Engineer: One residue draws my eye at this site: a tryptophan in a loop of the target. The target is the HicB family antitoxin of a type II toxin-antitoxin system from Glycomyces, and the binder is a nanobody. Numbering runs straight along each chain.
Target sequence: MTYKVTAKAWEHGWELHIEGIGVTQSEGFEDAEAMVRDYLELDGLDSASPIDITFEFRGSDSLQAA
Starting nanobody: QVQLQESGGGLVQAGGSLRLSCAASGGTSRLRGMAWFRQAPGKAREFAAGILFRDDSTDYEDSVKGRFTISRDNAKNTMYLQMNSLKPEDTAVYYCAATVILLRRPSRSEDRYDYWGKGTQVTVSS

Predicted structure:
């Protein structure tokens, strides 16, 4: 399964919007994939097949500005 | 749409106890945590207590630690705040708030909470 995640910077880290699924957050972007996988595991969406996670940044230039 | 309804507020003497309830209804399956905020007269609304649904981890504002206990009943989509040893400075409107964001710790930031109740008044007389 491939999950599309939109990452948005905010005051205390990153909002991670998992398309069609839900929202989580991380303090640093280096933890973003782990937090998304944790969300999917909680909902039972990670058990049957390899999971691929694709990140997209809001505004495409948000990473540089954060 | 998620709706939150507080109950259990009222007038109580200092040293007394109250138990607040917050019932969540509507599309509640996506809720990940809830919290109580309070607004005392003439002051900004501030965090009192929060709980995460995934592991029941909690956080408390320092002035209520040891006196307030947040809990929930997963089967009823209801959060509670047990308030013991109440003081006049606990007088406030208490608001229930809920989030769909999966957090590792309860957030003290209002902007992390997507849904809010209308509030219930707690008045502690000296």
């Amino acid at each position: 399964m491939t999950y599309k995640v939109t990452a948005k910077a905010w005051e205390h880290g990153w909002e991670l919007h998992i398309e069609g699924i839900g929202v989580t957050q991380s303090e640093g972007f280096e933890d973003a994939e782990a937090m998304v996988r944790d969300y999917l595991e909680l909902d039972g969406l990670d058990s049957a097949s390899p999971i691929d996670i694709t990140f997209e940044f809001r505004g495409s230039d948000s990473l540089q500005a954060a | 749409q998620v709706q939150l309804q507080e109950s259990g507020g009222g007038l109580v003497q200092a040293g007394g106890s109250l138990r607040l309830s917050c019932a969540a209804s509507g599309g509640t399956s996506r809720l990940r945590g809830m919290a109580w905020f309070r607004q005392a007269p003439g002051k900004a609304r501030e965090f009192a207590a929060g709980i995460l649904f995934r592991d029941d981890s909690t956080d408390y504002e320092d002035s209520v630690k040891g006196r307030f206990t947040i809990s929930r009943d997963n089967a009823k989509n209801t959060m509670y705040l047990q308030m013991n040893s109440l003081k006049p400075e606990d007088t406030a409107v208490y608001y229930c708030a809920a989030t769909v964001i999966l957090l590792r710790r309860p957030s003290r930031s209002e902007d992390r909470y997507d849904y809010w109740g209308k509030g219930t008044q707690v008045t502690v007389s000296s």
What surrounds that tryptophan, and what does the nanobody do there?

Analyst: It is W10 of the target. Nearby in the site are H12, also in a loop, and the strand residues E15, V23, T24 and Q25. Helix residues M35, D38, Y39 and L42 and loop residue D43 complete it. So the surface mixes an aromatic patch, some greasy area and several acids. The nanobody meets it mostly with CDR3, helped by R32 in CDR1 and R54 in CDR2. All the structures and binding effects we discuss are computer predictions; nothing has been measured.

Engineer: Start beside the tryptophan, in CDR3. Suppose someone swapped in R112D. Would that be an upgrade for binding?

Analyst: No, a predicted downgrade, and a plain one. In the starting design, the binder's R112 packs against W10 and E15, forms a salt bridge with E15 and hydrogen-bonds to Q25. With D112 the model finds no reliable placement, so no new contacts can be read. The likely reason is charge: an acid would face the target's acidic E15. The starting design stays the working design.

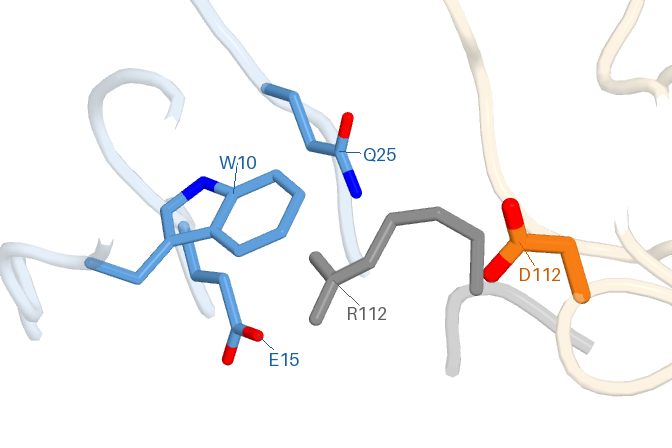
R112D in close-up, with the old side chain in gray, the new one in orange and target residues W10, E15 and Q25 in blue. In every panel, a dashed line is a polar contact in that particular model; a bond that most other predictions lack is treated as absent in the text.

Engineer: Now a neutral side chain at the same position. Is R112M likely to hurt the interaction with the target?

Analyst: Yes, it is predicted to hurt it, again plainly. The arginine's contacts with W10, E15 and Q25 are the ones at stake, and M112 gets no dependable pose. Methionine is long enough to touch a surface but carries no charge, so it presumably cannot replace the salt bridge to E15. The working design is unchanged.

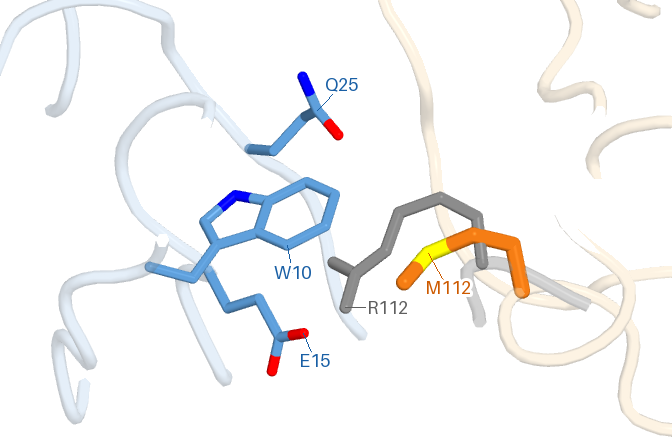
R112M in close-up, with target residues W10, E15 and Q25.

Engineer: Further back in CDR3, could you give me your verdict on L103G: a help, a hindrance, or neither for binding the target?

Analyst: A hindrance, by prediction, and a large one. L103 of the binder packs on the target's Q25. Glycine has no side chain to do that, which probably contributes, though one lost contact seems small for such a drop. The variant's pose is too uncertain to show more. L103 stays.

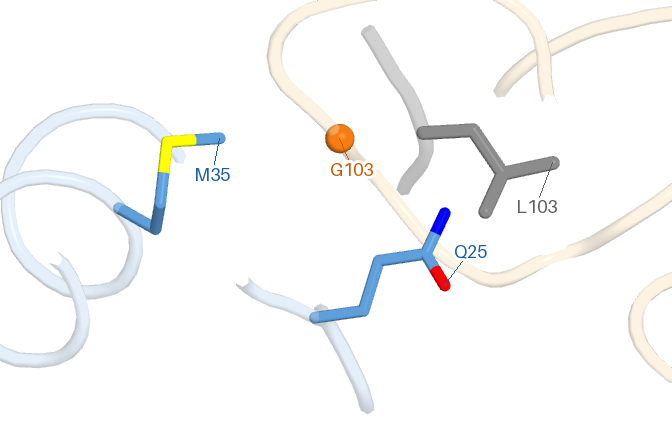
L103G in close-up, with target residues Q25 and M35.

Engineer: Next, a double replacement on either side of that leucine. Describe the change in predicted affinity resulting from L102F with R104F.

Analyst: Predicted affinity falls a long way. L102 packs on T24, Y39 and L42, while its backbone hydrogen-bonds to the backbone of V23 and to T24. R104 packs on M35. Neither phenylalanine is placed with confidence. The contacts don't explain the size of the loss, and the round can't say which replacement causes it. Both are dropped.

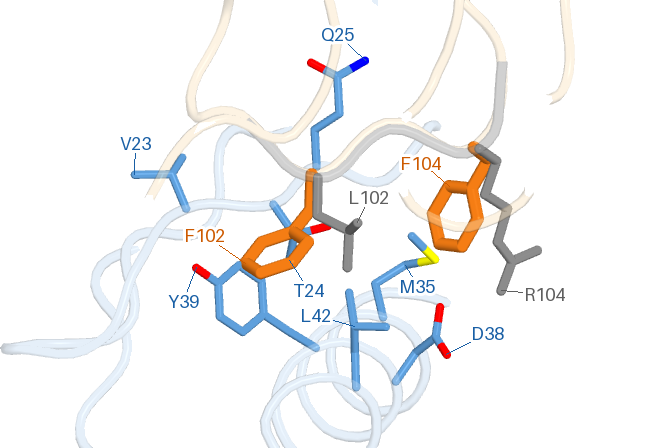
L102F and R104F laid onto the earlier design's pose, with target residues V23, T24, Q25, M35, D38, Y39 and L42.

Engineer: Were the binder to carry L102M alone, how would it fare against the target relative to the working design?

Analyst: Likely worse, by a plain margin. L102 is the residue with the two backbone hydrogen bonds and the packing on T24, Y39 and L42. Methionine is also hydrophobic and of similar size, so simple chemistry doesn't account for the result, and M102 has no trustworthy pose to consult. The leucine remains.

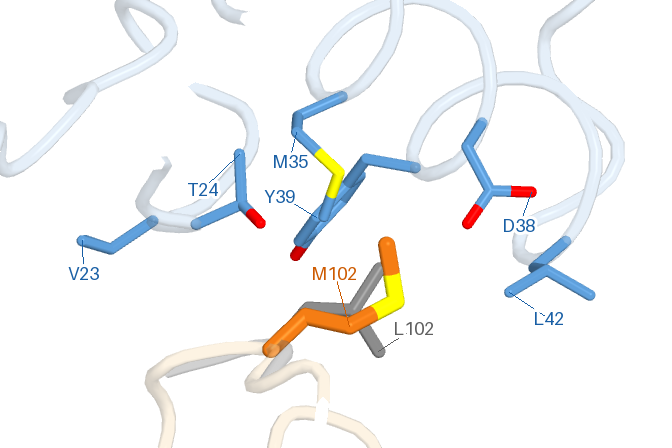
L102M in close-up, with target residues V23, T24, M35, D38, Y39 and L42.

Engineer: Back to the tryptophan end of CDR3. Suppose someone swapped in D111N and R112W together. An upgrade?

Analyst: No, a predicted downgrade, of plain size. D111 only grazes W10, whereas R112 holds W10, E15 and Q25. Neither new side chain is confidently placed. Tryptophan could suit an aromatic neighbor but has no positive charge for E15, which may be the cost. Because the two come together, D111N can't be judged here. Neither is kept.

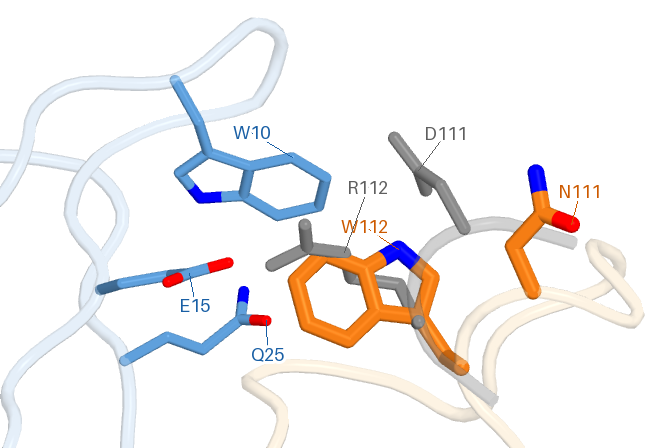
R112W and D111N in close-up, with target residues W10, E15 and Q25.

Engineer: And V100P with R104K, both in CDR3: are they likely to hurt the interaction?

Analyst: No, the interaction is predicted to stay about the same. V100 brushes V23; P100 brushes V23 and Y39. K104 packs on M35 just as R104 did, and L102 gains some packing on D38. Lysine keeps arginine's positive charge, which may be why the swap is tolerated. With no clear gain, the pair isn't carried forward.

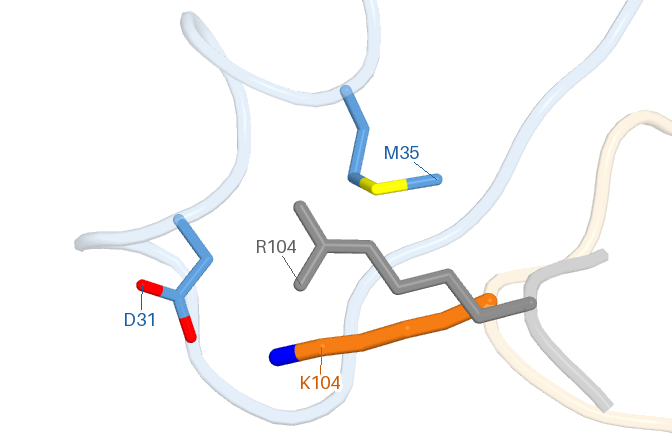
R104K in close-up, with target residues D31 and M35.

Engineer: Then R104K again, this time with S109Y, also in CDR3. A help, a hindrance, or neither?

Analyst: A help, and a very large one by prediction. K104 still packs on M35. S109 has no steady contact with the target, but Y109 packs on both W10 and H12, and neighboring D111 now packs on W10 too. R54 loses its packing on L42. An aromatic ring beside W10 and H12 plausibly drives the gain, though this round doesn't separate the two replacements. Both enter the working design.

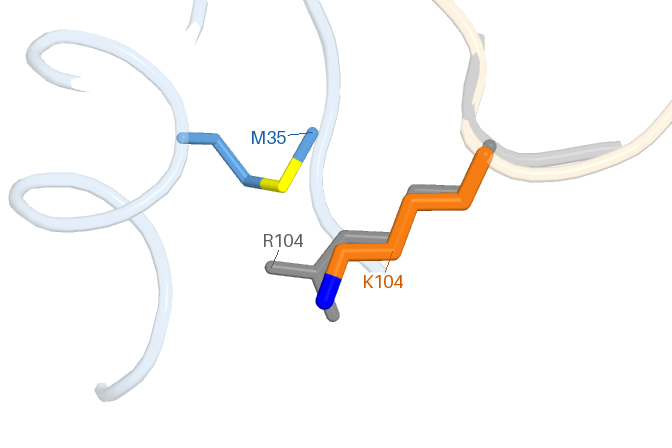
R104K in close-up, with target residue M35.

Engineer: With K104 and Y109 in place, describe the change in predicted affinity resulting from L102T plus Y109L.

Analyst: Predicted affinity falls sharply. At stake are L102's packing on the helix residues and Y109's packing on W10 and H12. Neither new side chain has a reliable pose. Threonine is smaller and more polar than leucine, and leucine has no aromatic ring, so both could contribute; their shares are unknown. The working design keeps L102 and Y109.

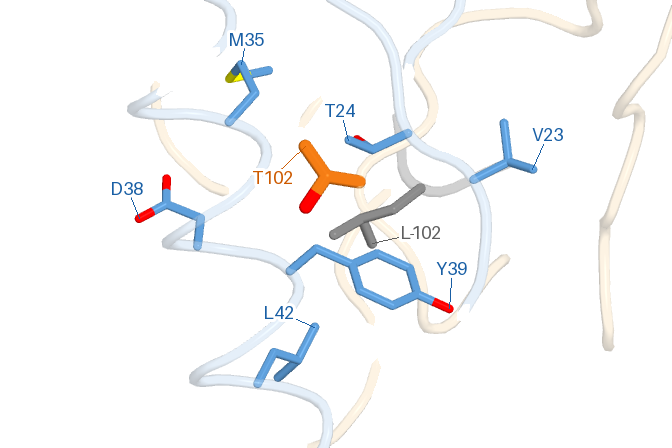
L102T in close-up, with target residues V23, T24, M35, D38, Y39 and L42.

Engineer: Were the binder to carry D111N by itself, how would it fare relative to the working design?

Analyst: Likely better, by a plain margin. D111 packs on W10, and N111 does the same. Y109 also gains a hydrogen bond to H12. Asparagine is close to aspartate in size but uncharged, which may sit more comfortably against the tryptophan. As a single replacement, it earns the predicted gain itself, and N111 joins the working design.

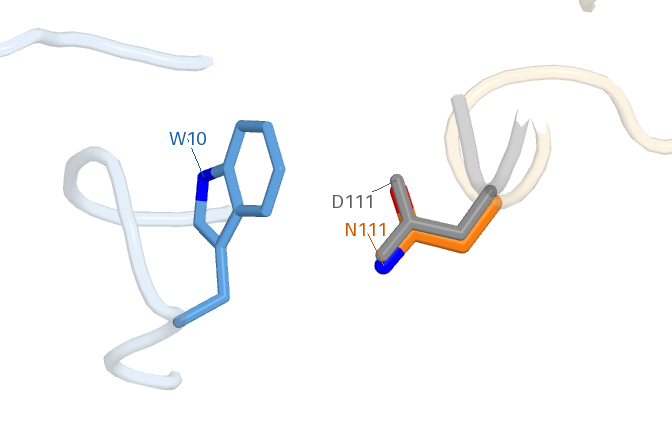
D111N in close-up, with target residue W10.

Engineer: Turning to the other two loops, suppose someone swapped in R32I in CDR1 and R54F in CDR2. An upgrade?

Analyst: No, a predicted downgrade, and a severe one. R32 packs on Y39 and hydrogen-bonds to it, and R54 forms a salt bridge with D38. The replacements remove two positive charges near an acidic part of the target, a likely cost. No confident pose shows what I32 or F54 would do, and the blame can't be divided. Both arginines stay.

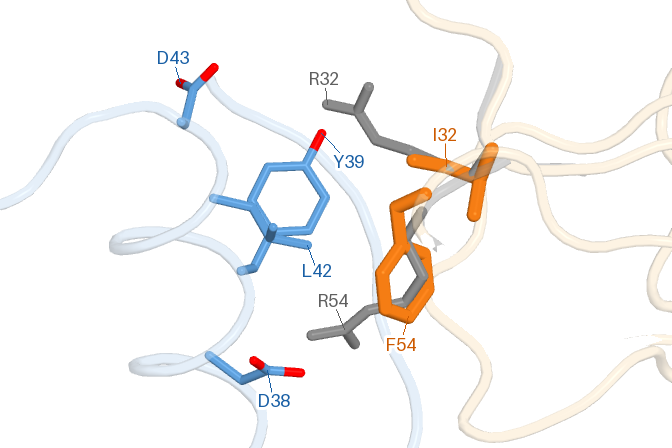
R32I and R54F laid onto the earlier design's pose, with target residues D38, Y39, L42 and D43.

Engineer: Is R54M with Y109N likely to hurt the interaction?

Analyst: Yes, badly, according to the prediction. R54 has its salt bridge with D38; Y109 packs on W10 and H12 and hydrogen-bonds to H12. Methionine lacks the charge and asparagine lacks the ring, so either loss could matter. The modelled placements are too unsure to separate them. Nothing changes in the working design.

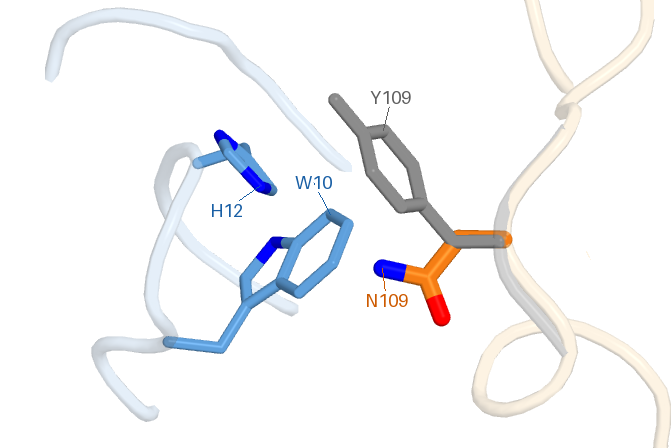
Y109N laid onto the earlier design's pose, with target residues W10 and H12.

Engineer: Your verdict, then, on R54H with L102W: a help, a hindrance, or neither?

Analyst: A help, plainly, in the predictions. W102 keeps the backbone hydrogen bonds to V23 and T24 and the packing on T24, D38, Y39 and L42. It adds packing on M35 and D43 and a hydrogen bond to D43. H54 gives up the salt bridge with D38 and packs on D43 instead, while K104 takes up a salt bridge with D38. Two hydrogen bonds disappear: R32 to Y39 and Y109 to H12. Tryptophan's larger surface probably helps, but the pair is untested apart. Both are carried forward.

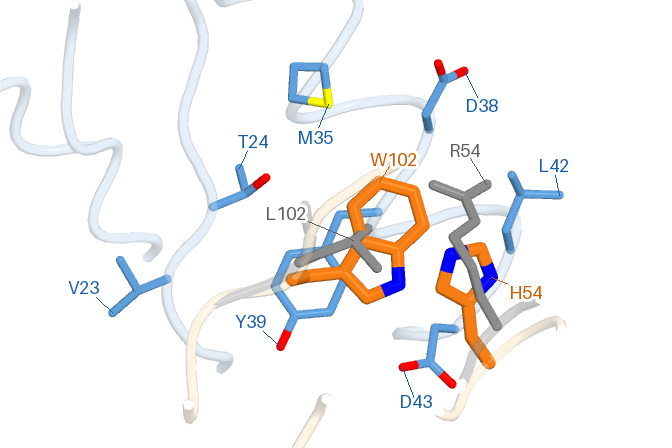
L102W and R54H in close-up, with target residues V23, T24, M35, D38, Y39, L42 and D43.

Engineer: With those in, describe the change in predicted affinity resulting from Y109R.

Analyst: Predicted affinity drops steeply. Y109 packs on W10 and H12, and R109 finds no dependable position. This one stands alone, so the loss belongs to position 109. Arginine is large but not aromatic, which suggests that bulk alone doesn't replace the ring. Y109 stays.

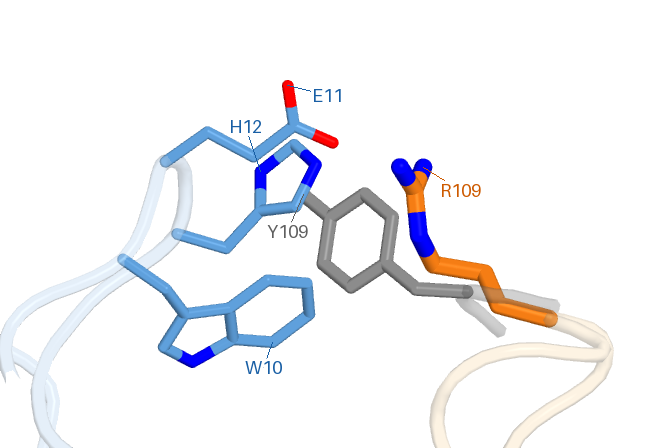
Y109R in close-up, with target residues W10, E11 and H12.

Engineer: Were the binder to carry W102D and R112I, how would it fare against the working design?

Analyst: Likely far worse. W102 has its broad packing, backbone hydrogen bonds and link to D43; R112 has W10, E15 and Q25. Aspartate would put a negative charge near D38 and D43, and isoleucine can't form the salt bridge to E15. Both are plausible costs, but neither is isolated, and neither residue is confidently posed. The pair is set aside.

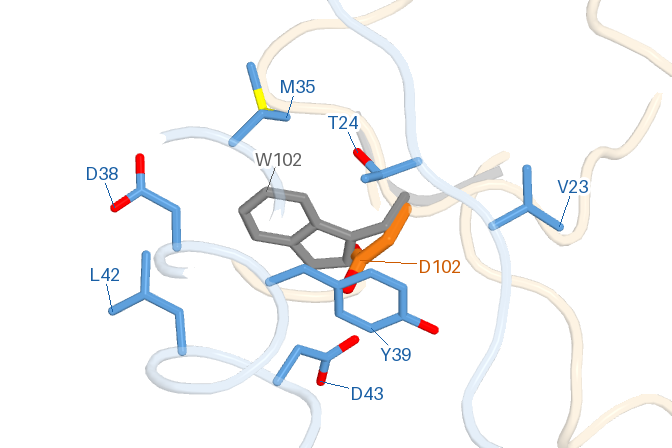
W102D laid onto the earlier design's pose, with target residues V23, T24, M35, D38, Y39, L42 and D43.

Engineer: Take position 112 alone, then. Suppose someone swapped in R112V. An upgrade?

Analyst: No, a predicted downgrade, and a large one. Here the new contacts are readable: V112 still packs on W10, but the packing and salt bridge with E15 and the hydrogen bond to Q25 are gone. Touching the tryptophan is evidently not enough in the model; the charged and polar contacts seem to matter. R112 remains.

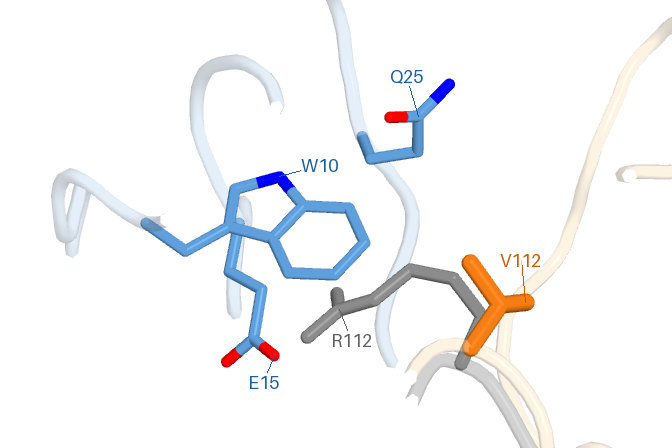
R112V in close-up, with target residues W10, E15 and Q25.

Engineer: Is L103Q with Y109N likely to hurt the interaction?

Analyst: Yes, very much, by prediction. L103 packs on Q25, and Y109 on W10 and H12. Glutamine is more polar than leucine, and asparagine again has no ring. Either might account for the loss, and without a sound pose the round can't apportion it. The working design holds.

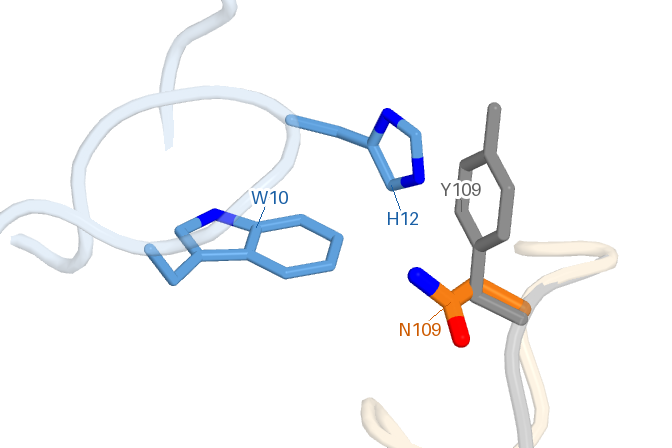
Y109N laid onto the earlier design's pose, with target residues W10 and H12.

Engineer: And Y109P with N111D, which puts the aspartate back: a help, a hindrance, or neither?

Analyst: A hindrance, and a heavy one in the predictions. Y109 and N111 both pack on W10, with Y109 reaching H12 as well. Proline removes the aromatic ring, a likely cost, while the returning aspartate restores a negative charge. Neither is placed reliably, and their effects stay tangled. Both are rejected.

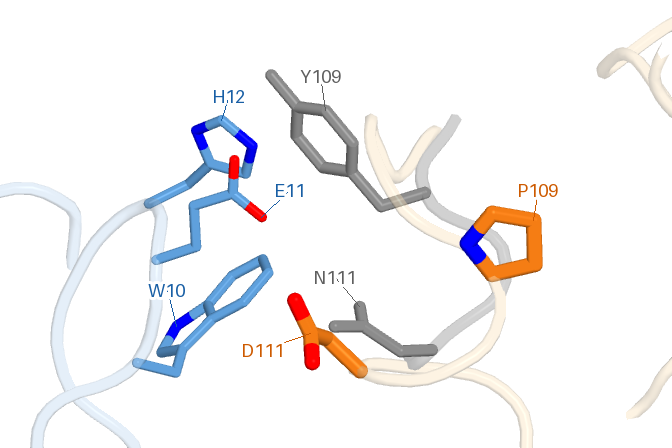
Y109P and N111D laid onto the earlier design's pose, with target residues W10, E11 and H12.

Engineer: So which design is best overall, and how does it differ from the start?

Analyst: The best is the working design from the R54H and L102W round. It carries R54H, L102W, R104K, S109Y and D111N, and is predicted to bind far better than the starting nanobody.
Best design: QVQLQESGGGLVQAGGSLRLSCAASGGTSRLRGMAWFRQAPGKAREFAAGILFHDDSTDYEDSVKGRFTISRDNAKNTMYLQMNSLKPEDTAVYYCAATVIWLKRPSRYENRYDYWGKGTQVTVSS

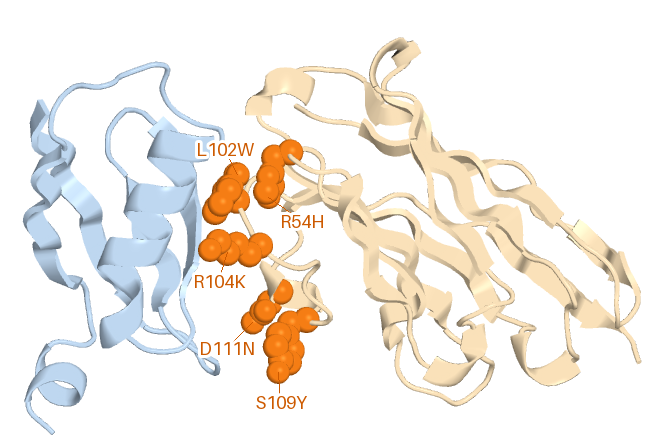
The whole final complex, with the target in pale blue, the binder in pale orange and the side chains that differ from the start as orange spheres.

Engineer: What does this target want from a binder?

Analyst: The predictions favor a CDR3 that does different jobs along its length. Near W10 and H12, they favor an aromatic residue at 109: arginine alone fails badly, and leucine, asparagine and proline fail in pairs. At 111, neutral asparagine beats aspartate when tested alone. At 112, keep arginine for E15 and Q25; aspartate, methionine and valine each lose on their own.

In the middle, keep leucine at 103, since glycine costs a great deal. Position 102 favors a broad hydrophobic surface, with tryptophan the best seen, though it arrives alongside R54H. Being hydrophobic isn't sufficient there, as methionine shows. I101 packs on V23, T24 and Q25 but is never varied, so its importance is untested.

Toward the acids D38 and D43, positive charge looks useful. Lysine serves at 104, and R32 forms a salt bridge with D43 in the final model. Histidine is acceptable at 54 in company with W102 and K104, whereas the uncharged replacements at 32 and 54 appear only in losing pairs. Above all, avoid adding acids against this acidic surface, or giving up the ring at 109 or the arginine at 112.